# Editing a minibinder against AfsQ1

The starting design was a helical minibinder of 67 residues that lay against the bacterial transcriptional regulatory protein AfsQ1, mainly through its second helix. All structures and binding outcomes here were computed, and none came from an assay.

Target: MAKIVCIDDDIDVLETCKLLLTEAGHSVETATTEKDGLAKTKEFNPDLIMLDLMMEDITTGFHLAYNFRSDDVMKFKPILMLTSINQKPGANLNPDAEGEFLPVDAFIEKPIRRETLLNSVNALLSLPKEKINVSGRNKVI

Starting design: NRREERRQRFISEGFHEEAKNMAMFLLRVAKRFVPAEEIRRLERKVAEAKPEERYDLMEELYHLVFN

This is the structural model for those sequences.
Amino acid sequence: MAKIVCIDDDIDVLETCKLLLTEAGHSVETATTEKDGLAKTKEFNPDLIMLDLMMEDITTGFHLAYNFRSDDVMKFKPILMLTSINQKPGANLNPDAEGEFLPVDAFIEKPIRRETLLNSVNALLSLPKEKINVSGRNKVI
Amino acid sequence: NRREERRQRFISEGFHEEAKNMAMFLLRVAKRFVPAEEIRRLERKVAEAKPEERYDLMEELYHLVFN
């Protein structure tokens, strides 16, 4: 149905995402590093990018998001950001609030749940091009 | 070490606006559990930081939010 690239340094997360998305009828490529993620995204030309916020390097998730938004081909692809930021009371990410400075279109919290993942992916695949958060000034859905 | 190499590359390649945006993102999250006075101080630090200082400030905020 759709082509999806998943970028995360956690191989277990990638295997879970690949399993769930492939069972839903999507074609999935995975990458564990920034360099491989950039290369596979260009080669595969996905319909949706899943990107880990909290990769081992504190800057990698942010940098990848900005890199994709600066690329003429990838800039309008929906980006689903994976996060584990909810370790502190009140630290829950609000996609509407946080999207101003991070040019992604939705967040989902780890651990990955099947229903949450599939609903978020379906919503993003239906997102009109003009609603994609290209600059970080548009609200995330 | 690799952390210092990444820091120097980030500074030398001029990703200063990206660092500012990440710092502002982290401040937005921290605002939900950090006292307002401390947030105002950190916001002033981000606004006043020289471009080459932004990576270290972003890293400080990262550890505040995640640690």

On binder helix 2, F25 sat among the target's L53, F62, L93, E98 and L102, while binder R28 and R32 formed salt bridges with target E100 and E98. Helix 1 met the target's D57 and T59, and helix 4 covered its M54, I58 and I85. Each variant was made from the best design so far, the incumbent, and compared with it.

## 1. F10Y+F66L

According to the prediction, F10Y+F66L bound about as well as the starting design. Binder position 10 stayed against target T59, while the smaller L66 kept target M54 and lost I85. Binder R9 gained a hydrogen bond to target H63. Neither edit was kept.

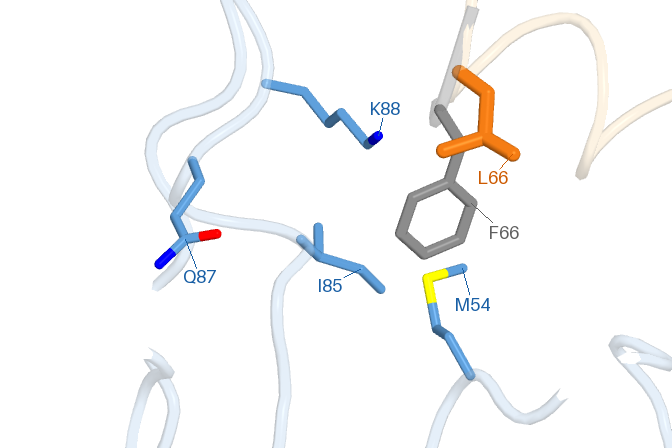
F66L near target M54, I85 and K88, with the old side chain gray, the new one orange and target residues blue. Only one of the repeated predictions is pictured each time, with dashes for its possible hydrogen bonds; only those that persist from model to model count as bonds in the text.

## 2. L64W+V65D

The computed verdict on L64W+V65D was inconsequential, and the incumbent stayed. Binder position 64 still hydrogen-bonded to target K88 through its backbone, which needs no particular side chain. Aspartate at 65 lay against target I85 as valine had.

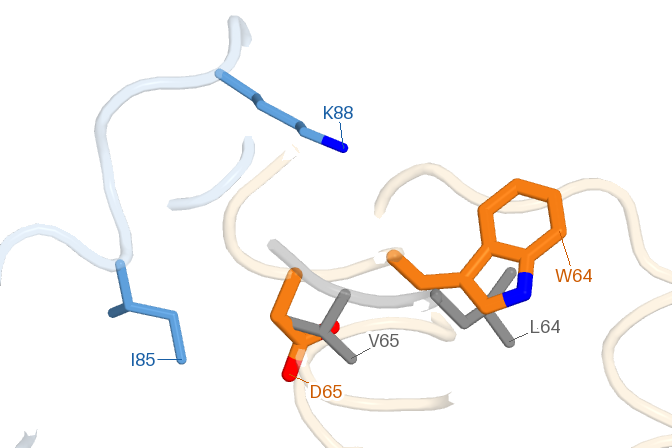
L64W and V65D with target I85 and K88.

## 3. R6K+R32Q

No effect on affinity was expected from R6K+R32Q, so it was set aside. Lysine preserved the positive charge and the salt bridge to target D57. Glutamine lost the bridge to target E98 but still bonded to the backbone of target N92, suggesting that this second charge pair was dispensable.

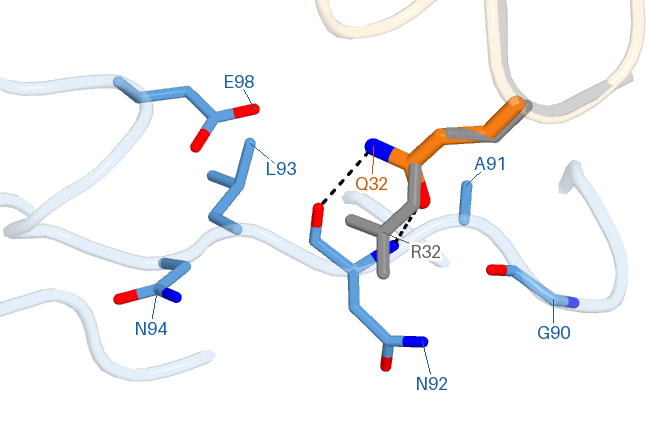
R32Q with target G90, A91, N92 and E98.

## 4. N21H+E59Q

In the model, N21H+E59Q appeared neutral and was not retained. Histidine reproduced asparagine's hydrogen bond to target Y66 and its contact with Y66 and F101. Binder position 59 shifted from target I58 to D57, and polar contacts were both gained and lost elsewhere.

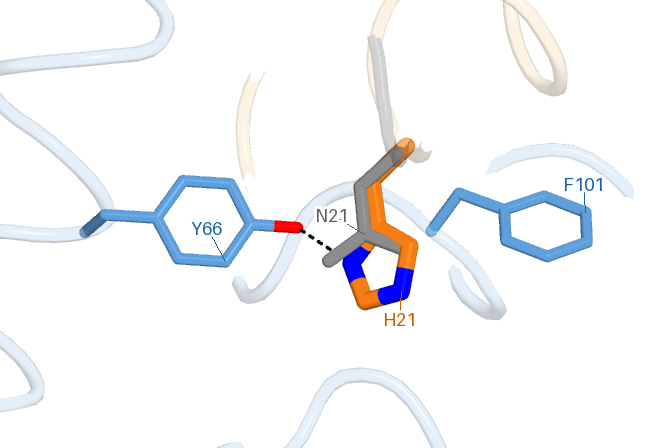
N21H beside target Y66 and F101.

## 5. N1S+N21Y

N1S+N21Y was predicted to bind better than the incumbent, and both edits were carried forward. Binder Y21 gave up the hydrogen bond to target Y66 but stayed against Y66 and F101, and it reached far enough to bond with the backbone of target G136. A larger ring plausibly suited those aromatic neighbours. Binder position 1 had no lasting contact before or after, making N21Y the likelier contributor, though it was not tested alone.

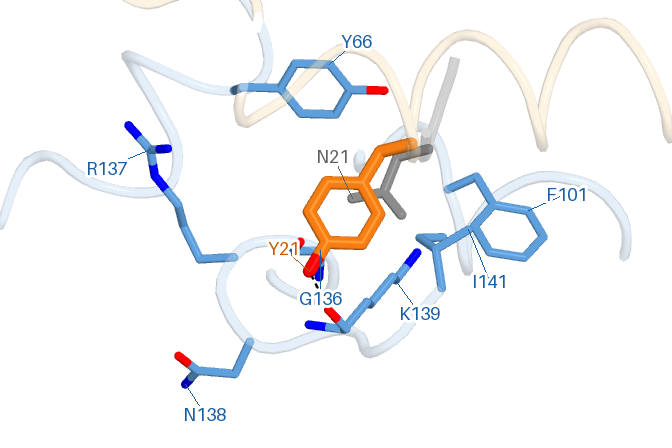
N21Y with target Y66, F101 and G136.

## 6. F10Y

The computed verdict on F10Y was detrimental, and it was dropped. Either ring rested on target T59. Elsewhere, binder M22 lost a backbone hydrogen bond to target Y66 and binder M58 regained target T59. These small shifts did not clearly explain the result.

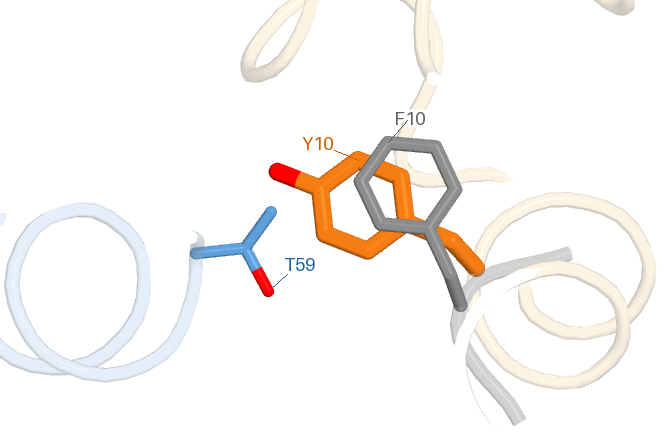
F10Y beside target T59.

## 7. K20F+Y55V

The expected effect of K20F+Y55V on affinity was harmful, so the incumbent stood. Binder Y55 had been resting on target I58, whereas the shorter valine made no consistent contact. Binder F20 only grazed target I141. The pair may have traded useful packing for a largely exposed hydrophobic ring.

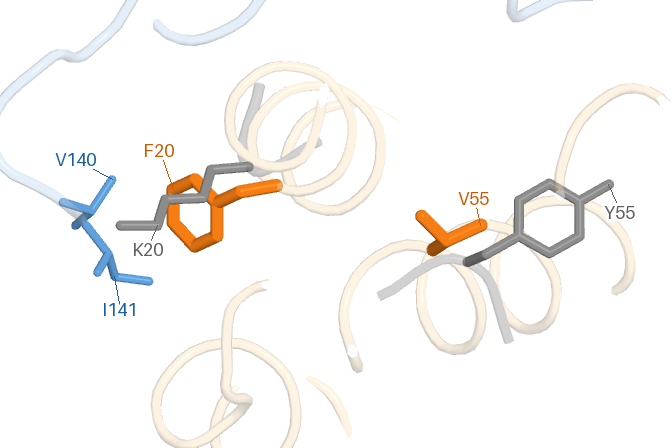
Y55V and K20F with target V140 and I141, the old binder overlaid on the new pose.

## 8. L26W+F33I

L26W+F33I appeared to boost modelled binding and became the incumbent. Binder L26 had hardly reached target F62, but tryptophan lay against both F62 and I85, probably filling spare hydrophobic space. Binder I33 kept target K88 and A91 and added G90. The share of each edit could not be separated.

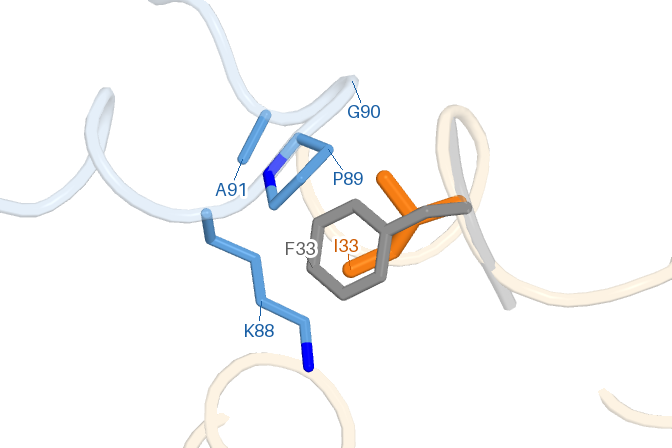
F33I with target K88, P89, G90 and A91.

## 9. E18Q+F25N

According to the prediction, E18Q+F25N bound far worse than the incumbent, and it was discarded. The variant could not be placed reliably on the target, so its contacts were unknown. Binder F25 had nestled among target F62, L93, E98 and L102, and binder E18 had hydrogen-bonded to target H63. A small polar amide would be a poor match for the mostly hydrophobic pocket around the lost ring, although E18Q may also have mattered.

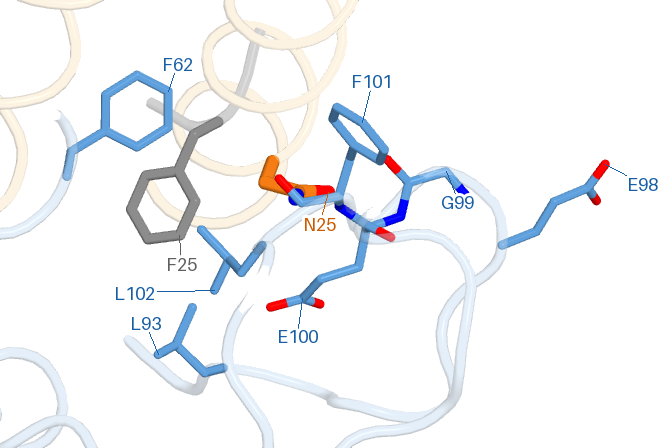
F25N with target F62, L93, E98 and L102.

## 10. R6I+V29F

The calculation judged R6I+V29F detrimental, and neither edit was kept. Isoleucine could not maintain the salt bridge to target D57. Binder F29 reached beyond target A91 to I85, L93 and E98, but binder F25 lost target L93 and binder I33 lost target K88. The missing charge, crowding by the new ring, or both could have been responsible.

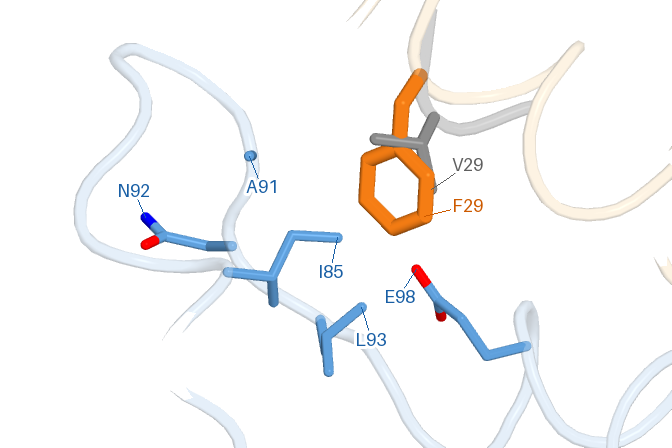
V29F with target I85, A91, L93 and E98.

## 11. Y55R+Y62H

The predicted effect of Y55R+Y62H on affinity was strongly detrimental, leaving the incumbent in place. Binder H62 kept target M54 and I58, while binder R55 exchanged packing on target T59 for a salt bridge to D57. Along helix 1, binder R6, R9 and F10 lost their respective interactions with target D57 (the salt bridge), E34 and T59. The new arginine may have competed for the aspartate and unsettled that helix.

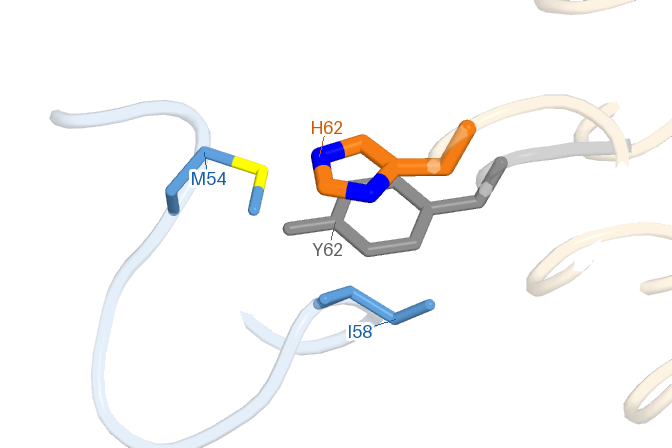
Y62H beside target M54 and I58.

## 12. M22Q

M22Q appeared to compromise modelled binding and was rejected. Methionine had touched target T59, F62 and Y66, and glutamine kept only T59 and F62. Because the two side chains are similar in length, this single edit suggested that the aromatic patch preferred a nonpolar partner.

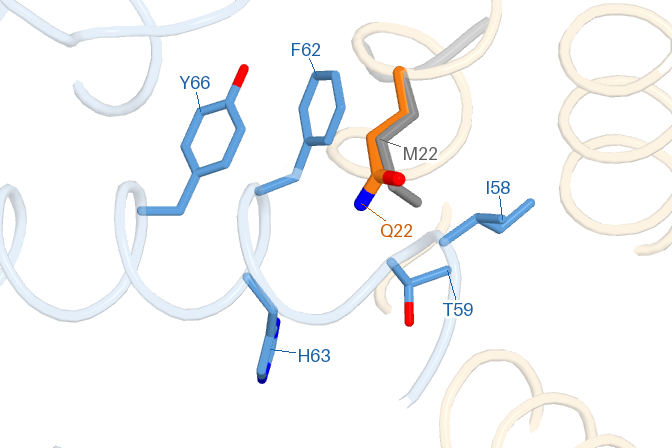
M22Q with target T59, F62 and Y66.

## 13. E18Y+I33H

E18Y+I33H was predicted to bind far worse than the incumbent and went no further. Binder Y18 retained target Y66 but lost the hydrogen bond to H63 and the packing on H63 and V140. Binder H33 only brushed the target's K88 to A91 loop, where isoleucine had sat. Helix 2 thus seemed to loosen at both ends.

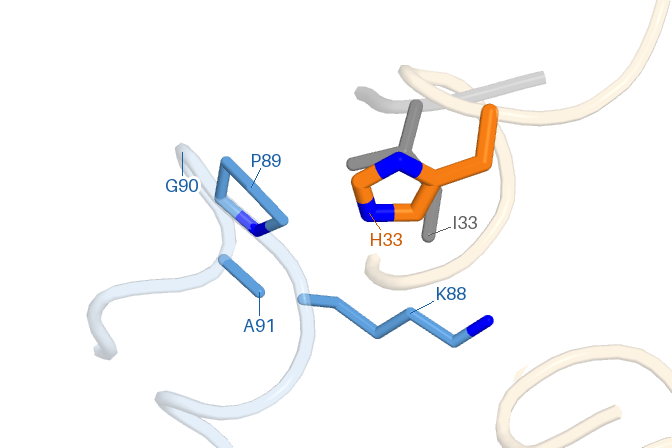
I33H with target K88, P89, G90 and A91.

## 14. F10Y

On this incumbent, the computed verdict on F10Y was beneficial, and the edit was carried forward. Tyrosine rested on target T59 just as phenylalanine had, so the contacts offered no explanation. The same edit had been unfavorable in variant 6, before L26W+F33I, which could reflect either the changed surroundings or variability in the prediction.

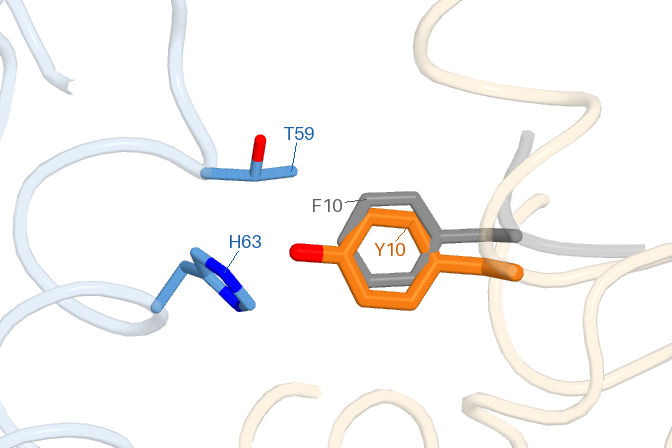
F10Y with target T59 and H63.

## 15. Y62S+F66L

The expected effect of Y62S+F66L on affinity was beneficial, making it the incumbent. Binder S62 gave up tyrosine's packing on target M54 and only skimmed I58. Binder L66 kept target M54, lost I85 and made a backbone hydrogen bond to target K88. Smaller side chains may have let helix 4 settle differently, but neither edit was isolated, and F66L had been part of a neutral pair in variant 1.

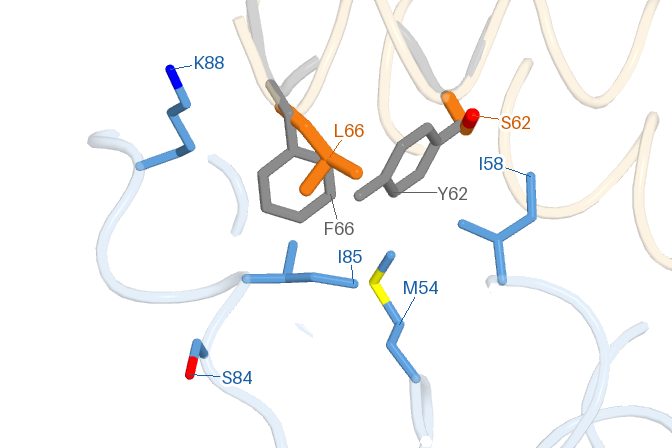
F66L and Y62S with target M54, I58, I85 and K88.

## 16. F25W+V29Y

F25W+V29Y appeared to compromise modelled binding severely and was not adopted. Binder W25 lost target L93 but added I85, F101 and F107, and both new residues hydrogen-bonded to target E98. Meanwhile, binder E18 lost its hydrogen bond to target H63, and binder R28 left target F101. The larger rings may have made their new contacts at the expense of the fit along the rest of helix 2.

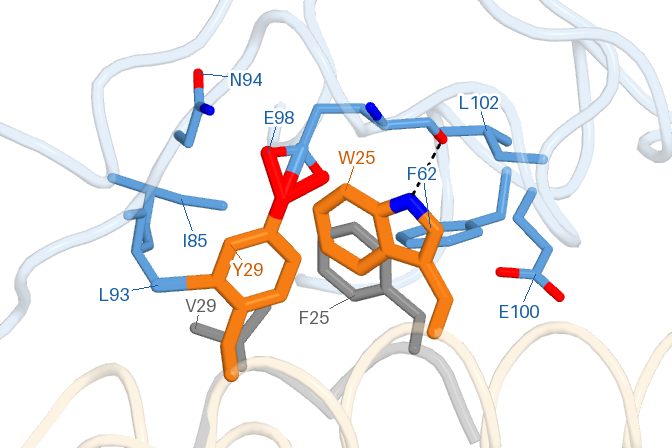
F25W and V29Y with target F62, I85, L93, E98 and L102.

## The final design

The best design was variant 15, which carried N1S+F10Y+N21Y+L26W+F33I+Y62S+F66L. It was predicted to bind far better than the starting design, and its interface was modelled with confidence.

Final design: SRREERRQRYISEGFHEEAKYMAMFWLRVAKRIVPAEEIRRLERKVAEAKPEERYDLMEELSHLVLN

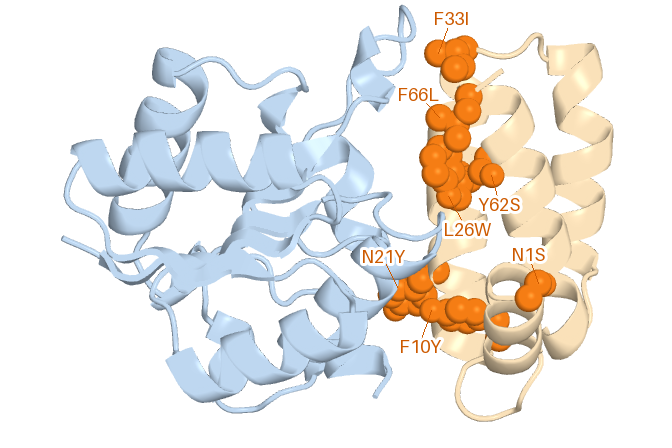
The whole final complex, with the target pale blue, the binder pale orange and side chains that differ from the start as orange spheres.

## What AfsQ1 wants from a binder

The predictions favored a hydrophobic face on binder helix 2. Y21 met target Y66 and F101, nonpolar M22 covered target T59, F62 and Y66, F25 fitted among target F62, L93 and L102, and W26 spanned target M54, F62 and I85. Compact aliphatic residues at binder positions 29 and 33 lay along the target loop from G90 to L93.

Around that core, the favored designs kept binder E18 bonded to target H63, a positive residue at binder position 6 near target D57, and binder Y55 by target I58 or T59. Binder R28 and R32 paired with target glutamates, although the charge at 32 seemed optional. Smaller residues at binder positions 62 and 66 were favored together, while tyrosine at 10 gave mixed results.

The predictions argued against a polar amide at binder position 22. With less certainty, because the edits came in pairs, they also argued against replacing binder E18, F25 or Y55, removing the charge at 6, or placing an aromatic ring at 29 or histidine at 33. Added bulk was favored where there seemed to be room for it, and extra contacts alone did not ensure better predicted binding.